# Mutating a nanobody against a MarR family transcriptional regulator

The target, a MarR family transcriptional regulator: MKPRDVDPTDVRVLERNYDYAQKNVWLLAMWYECETKRMVELLAKHGIELSRNDRRQFGAYYRSLQRSREM

The starting nanobody (numbered sequentially, not by an antibody scheme): EVQLLESGGGEVQPGGSLRLSCAASGFTVSSYNLSWYRQAPGKQREWVSHISPRGRIFYAESVKGRFTISRDNAKNTLYLQMSSLRAEDTAVYYCARHTIDDGYIYPVWGQGTLVTVKP

All structures and effects on binding described here were computed, not measured.

## Design 1

His98→Glu, in the binder's CDR3, was predicted to improve binding over the starting sequence. His98 had rested against Tyr20 and Trp31, two helical residues of the target. Glu98 kept that packing and hydrogen-bonded to both, while binder Tyr37 gained its own hydrogen bond to Tyr20. A carboxylate can accept hydrogen bonds from a tyrosine hydroxyl and a tryptophan NH together, which probably explains the gain. This became the running best.

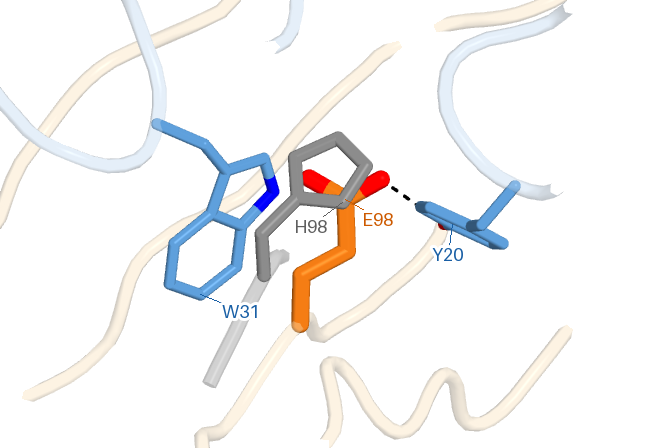
His98→Glu beside target Tyr20 and Trp31, with the old side chain in gray, the new one in orange and target residues in blue. In every panel, a dashed line is a polar contact in that particular model; the text follows the consensus of the predictions, so the two can differ.

## Design 2

Thr99→Ile, one step along CDR3, was expected to hurt. Thr99 had only grazed target Trp31, and Ile99 made no lasting contact with the target. So small a change in contacts does not explain the result.

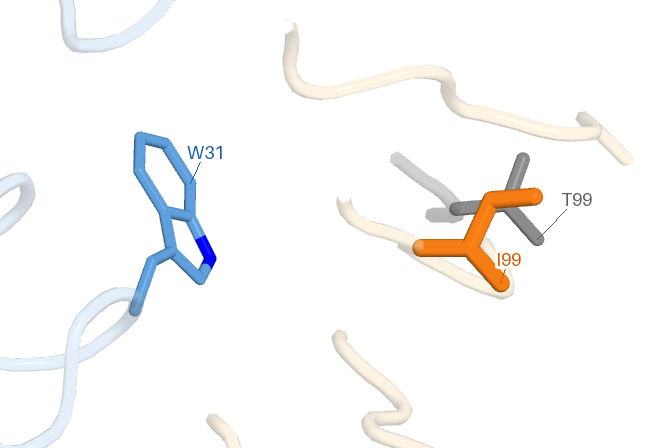
Thr99→Ile, shown with target Trp31.

## Design 3

Pro53→Asn + Phe58→Ile + Ile100→Val + Tyr106→Glu was inferior to the running best by the score. In CDR2, Asn53 brushed target Glu33, and Ile58 added Leu27 to the phenylalanine's target partners, Trp26 and Met30. In CDR3, Val100 lost a faint contact with target Trp31, while Glu106 formed a salt bridge with target Arg16.

Binder His50 and Arg56 gained packing, but framework Trp47 came away from target Trp26 and Met30. The new contacts were evidently not enough, and no single mutation can be blamed.

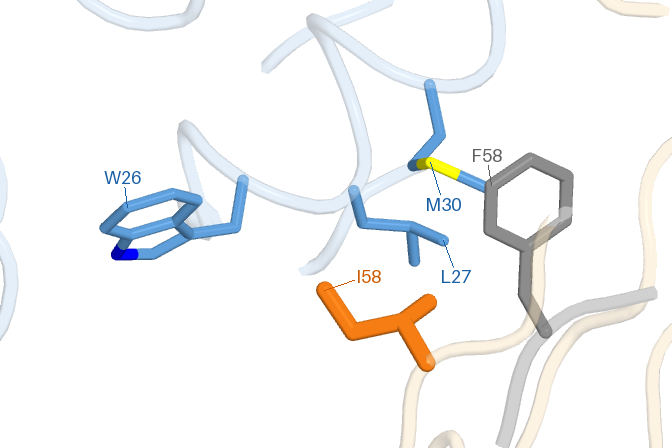
Phe58→Ile, shown with target Trp26, Leu27 and Met30.

## Design 4

With Tyr106→Pro in CDR3, the nanobody was far less likely to bind, by the model. Tyr106 had made only glancing contact with target Arg16, yet the mutant could not be placed reliably on the target. Proline restricts the backbone and removes its NH, so it may have distorted the loop beside binder Ile105, whose backbone bonded to the target.

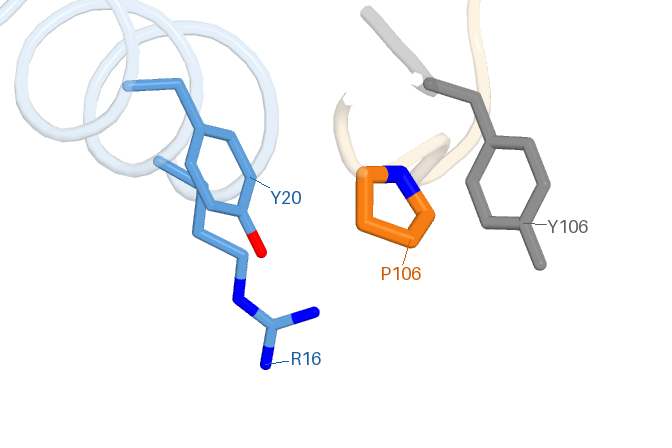
Tyr106→Pro, shown with target Arg16 and Tyr20.

## Design 5

Gly103→Pro, also in CDR3, was predicted to impair binding severely. The glycine backbone had hydrogen-bonded to target Asn17, and with proline no dependable binding mode emerged. Glycine permits backbone angles that other residues adopt poorly, and the loop may have needed that freedom.

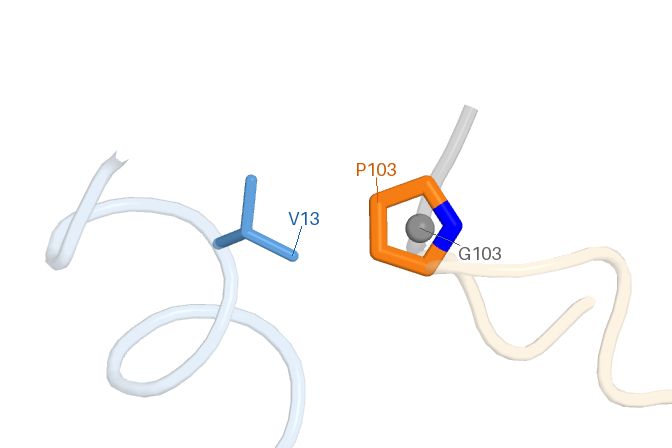
Gly103→Pro, shown with target Val13.

## Design 6

Val29→Leu + Tyr32→Ser + Phe58→His + Glu98→His was expected to give a weaker binder. The two CDR1 positions had no stable target contact before or after, and His58 kept the packing against target Trp26 and Met30. His98 still lay against target Trp31, but both glutamate hydrogen bonds disappeared, as did the bond from binder Tyr37 to target Tyr20. Given design 1, that reversion was the likeliest cause, though the others may have contributed.

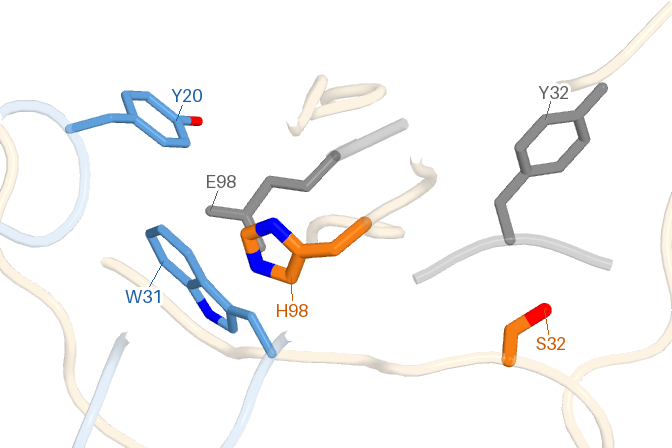
Glu98→His and Tyr32→Ser, shown with target Tyr20 and Trp31.

## Design 7

Pro107→Tyr, late in CDR3, was expected to hurt badly. The compact proline ring had sat against target Tyr20, whereas the mutant yielded no trustworthy complex. A large aromatic side chain may simply not have fitted there.

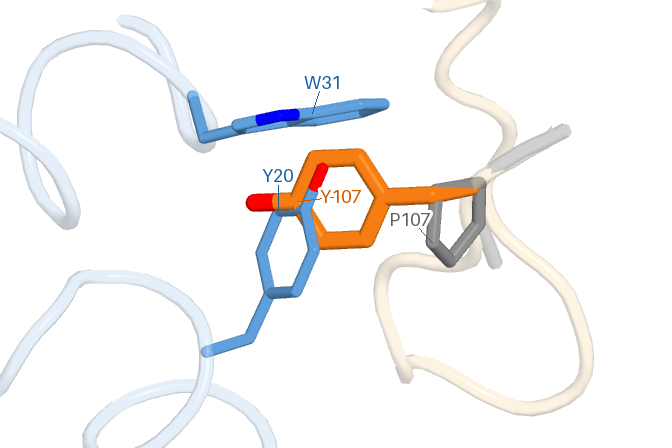
Pro107→Tyr, with the variant laid onto the earlier design's pose, beside target Tyr20 and Trp31.

## Design 8

Asn33→His + Glu98→His + Ile100→Leu + Tyr104→Val was far inferior by the score. In the running best, binder Asn33 and Ile100 had touched the target only lightly, Glu98 had bonded to target Tyr20 and Trp31, and Tyr104 had lain against target Val13 and Arg16. The mutant's placement was too uncertain to read contacts from. Losing the carboxylate and the aromatic ring together was plausibly costly, but the four effects cannot be separated.

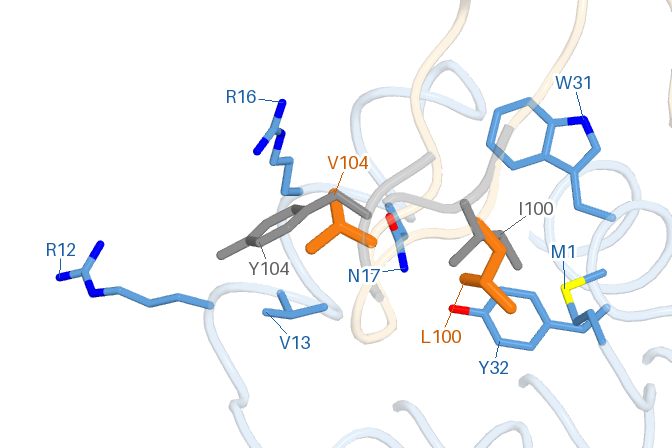
Tyr104→Val and Ile100→Leu, with target residues including Val13, Arg16, Asn17 and Trp31.

## Design 9

Asn33→Tyr + Phe58→Leu + Tyr104→Leu + Pro107→Gly was predicted to impair binding. Tyr33 packed against target Trp31 and hydrogen-bonded to target Glu33, and Leu104 preserved the contacts with target Val13 and Arg16. However, Leu58 reached only target Met30, and Gly107 scarcely met target Tyr20.

The hydrogen bonds from binder Tyr37 to target Tyr20 and from binder Glu98 to target Trp31 also went. Losses around this aromatic pair may have outweighed the gains.

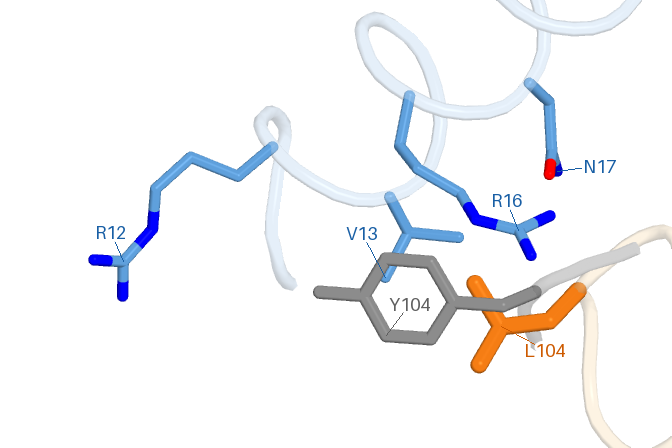
Tyr104→Leu, shown with target Arg12, Val13, Arg16 and Asn17.

## Design 10

Phe58→Leu alone, in CDR2, was expected to help. Phenylalanine had contacted target Trp26 and Met30, and leucine reached Leu27 as well. Binder His50 also picked up target Leu27, and binder Arg56 met target Met30. Framework Trp47 traded its packing against target Trp26 and Met30 for a backbone hydrogen bond to target Gln22.

A smaller hydrophobic side chain seemingly let CDR2 settle better against this helix, a benefit not seen among the other mutations of design 9. Leu58 joined Glu98 in the running best.

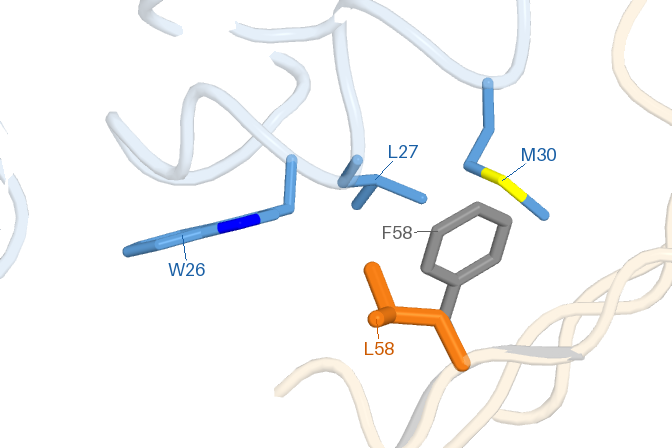
Phe58→Leu, with the old binder laid onto the new pose, beside target Trp26, Leu27 and Met30.

## Design 11

Gly103→Leu was expected to make a much weaker binder. Where glycine had offered a backbone hydrogen bond to target Asn17, leucine left the nanobody without a convincing position on the target. Leucine lacks proline's ring constraint, so the shared problem was probably the loss of glycine's flexibility or small size.

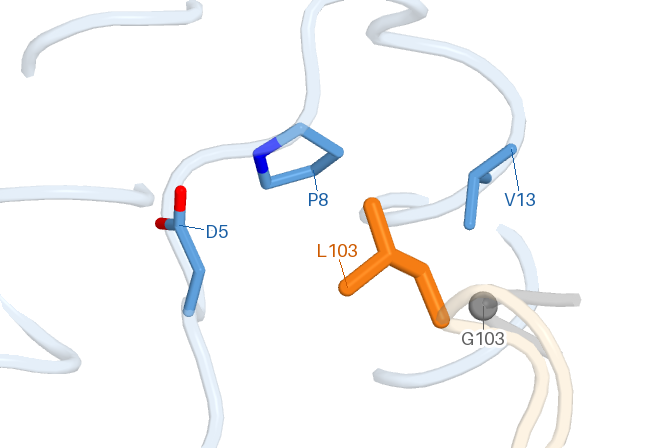
Gly103→Leu, shown with target Asp5, Pro8 and Val13.

## Design 12

Asn33→His, in CDR1, made the nanobody more likely to bind, by the model. Asn33 had packed against target Trp31 alone, while His33 spanned target Trp31 and Glu33. The flat, polar imidazole plausibly suited a site between an aromatic ring and an acid. The mutation had also been part of design 8, where any benefit was hidden. It was now carried forward.

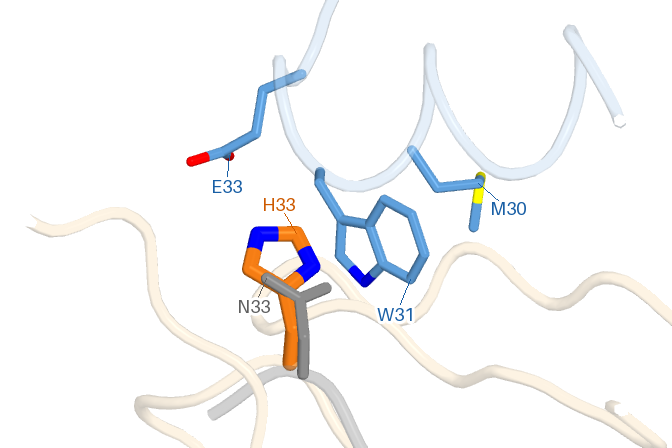
Asn33→His, shown with target Met30, Trp31 and Glu33.

## Design 13

Arg56→Gly, in CDR2, was inferior by the score. Arginine had leaned on target Met30, which glycine hardly reached. A new hydrogen bond from binder His33 to target Glu33 did not compensate. Arginine's long side chain offers packing surface as well as charge, and that surface was probably what mattered here.

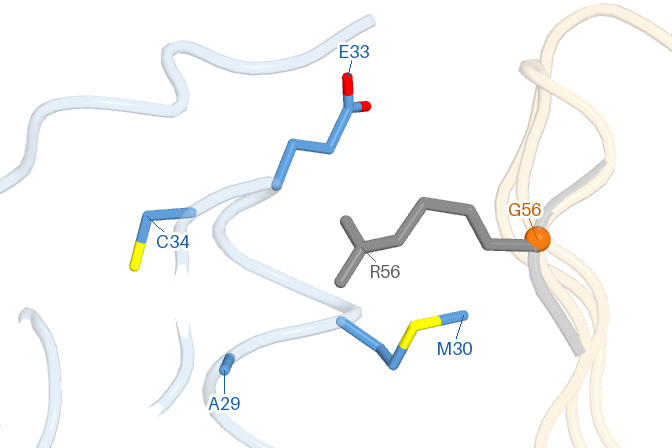
Arg56→Gly, shown with target Ala29, Met30, Glu33 and Cys34.

## Design 14

Arg54→Gly + Leu58→Phe + Glu98→His + Pro107→Ala was predicted to impair binding greatly. Gly54 removed a positive charge near target Arg4, but also the packing there and a salt bridge to target Glu33. Phe58 contacted only target Met30, His98 hydrogen-bonded to target Tyr20 but not Trp31, and Ala107 merely skimmed Tyr20.

The nanobody shifted on the target, losing contacts from its Tyr37, Trp47 and His50 while gaining hydrogen bonds from His33 and Ile105. Undoing two earlier gains probably contributed, although the individual costs are unknown.

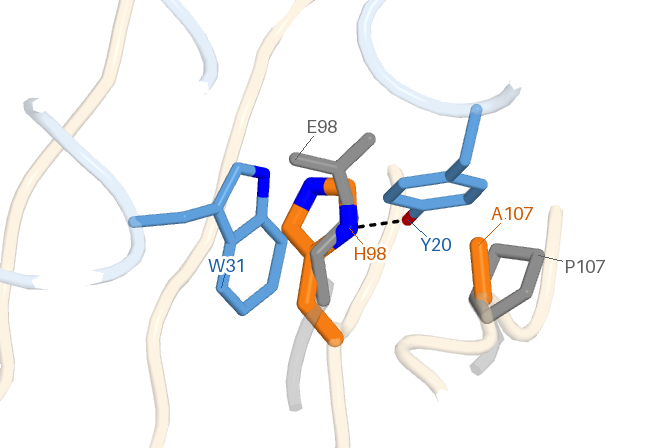
Glu98→His and Pro107→Ala, shown with target Tyr20 and Trp31.

## Design 15

Ser31→Gly + Asp102→Gly + Tyr106→Asn + Pro107→Thr was expected to give a stronger binder. Binder positions 31 (CDR1) and 102 (CDR3) had no persistent target contact either way, and Asn106 lightly touched target Arg16 and Tyr20. Thr107 replaced proline's packing against Tyr20 with a hydrogen bond, while binder Tyr37 and Glu98 lost their bonds to that residue.

Elsewhere, binder His33 bonded to target Glu33 and the Ile105 backbone to target Arg16, though binder His50 left target Trp31. A small hydroxyl side chain suits a tyrosine neighbor, and the glycines may have eased the loops, but no mutation was isolated. All four entered the running best.

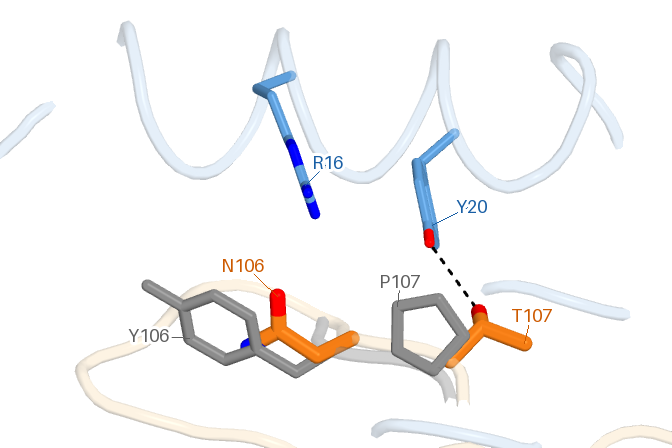
Pro107→Thr and Tyr106→Asn, shown with target Arg16 and Tyr20.

## Design 16

His50→Tyr, in CDR2, left the nanobody less likely to bind, by the model. Tyrosine kept histidine's contacts with target Leu27 and Met30 and added Trp31. However, the hydrogen bonds from binder His33 to target Glu33 and from binder Glu98 to target Trp31 were lost. The larger ring may have bought its extra packing by crowding those polar pairs.

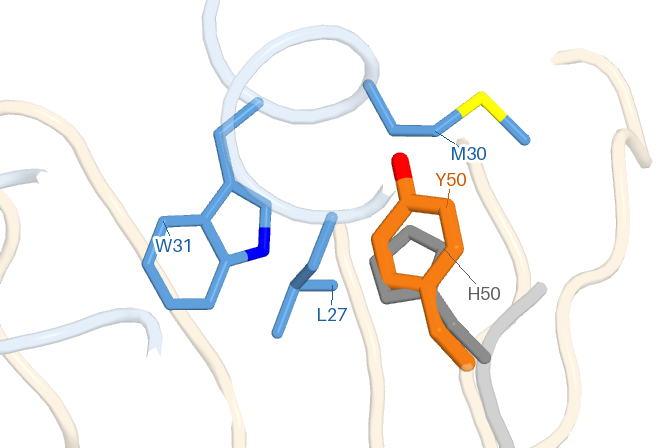
His50→Tyr, shown with target Leu27, Met30 and Trp31.

## Design 17

Gly103→Ile was far inferior to the running best by the score. The backbone hydrogen bond to target Asn17 survived, isoleucine added packing against target Val13, and binder Ile100 reached target Tyr32. These contacts do not explain the drop. Taken with proline and leucine, the result suggests that the loop's shape depended on glycine.

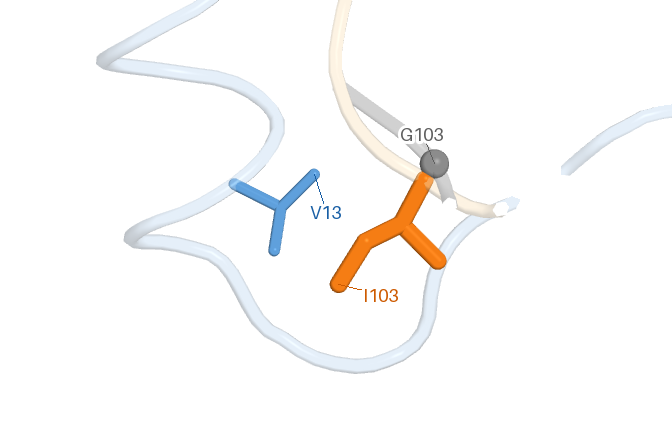
Gly103→Ile, shown with target Val13.

## Design 18

Ser52→Tyr, in CDR2, was expected to hurt a great deal. Serine had just grazed target Met30, whereas tyrosine hydrogen-bonded to its backbone and packed against target Glu33. Binder Trp47, Ile105 and Asn106 gained contacts too. Against that, binder His33 lost target Trp31, His50 lost target Leu27, and Trp47 lost its backbone bond to target Gln22. The bulky ring may have displaced more valuable interactions than it made.

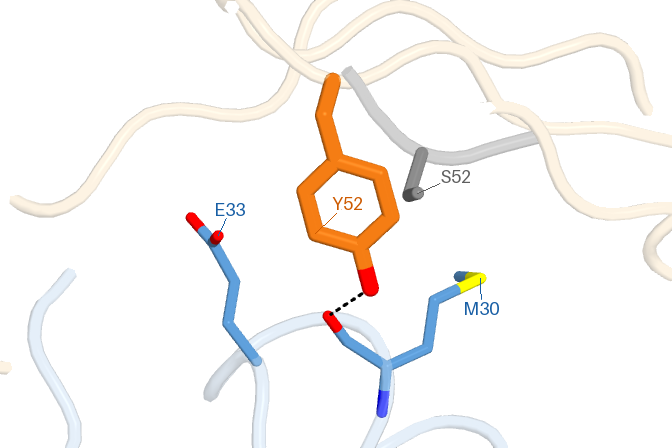
Ser52→Tyr, shown with target Met30 and Glu33.

## The final sequence and its interface

Design 15 was the overall best, predicted to bind far better than the starting nanobody and with a confidently modelled interface. It carried Ser31→Gly + Asn33→His + Phe58→Leu + His98→Glu + Asp102→Gly + Tyr106→Asn + Pro107→Thr.

Its sequence: EVQLLESGGGEVQPGGSLRLSCAASGFTVSGYHLSWYRQAPGKQREWVSHISPRGRILYAESVKGRFTISRDNAKNTLYLQMSSLRAEDTAVYYCARETIDGGYINTVWGQGTLVTVKP

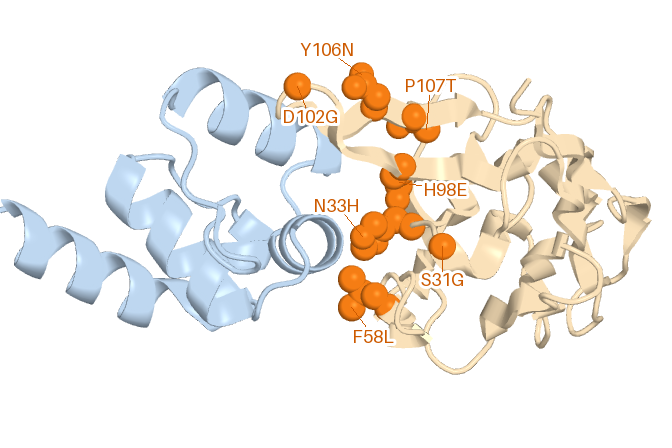
The whole final complex, with the target in pale blue, the binder in pale orange and side chains that differ from the start as orange spheres.

The predictions favored hydrogen-bonding partners for the target's Tyr20 and Trp31. In the final binder, Glu98 bonded to Trp31 and Thr107 to Tyr20, although threonine was tested only in combination. Binder His33 bridged target Trp31 and Glu33 with a polar ring.

On the hydrophobic patch of target Trp26, Leu27 and Met30, they favored leucine over phenylalanine at binder position 58, supported by His50 and the long side chain of Arg56. Along target Val13, Arg16 and Asn17, the best design kept Tyr104 for packing and Gly103 and Ile105 for backbone hydrogen bonds. Framework Arg45 and Trp47 added backbone bonds to target Gln22.

The predictions disfavored all three replacements of binder Gly103, as well as proline at 106, isoleucine at 99, glycine at 56 and tyrosine at 50, 52 or 107. Overall, they favored moderately sized side chains that left neighboring interactions in place over bulky ones that merely touched more of the target.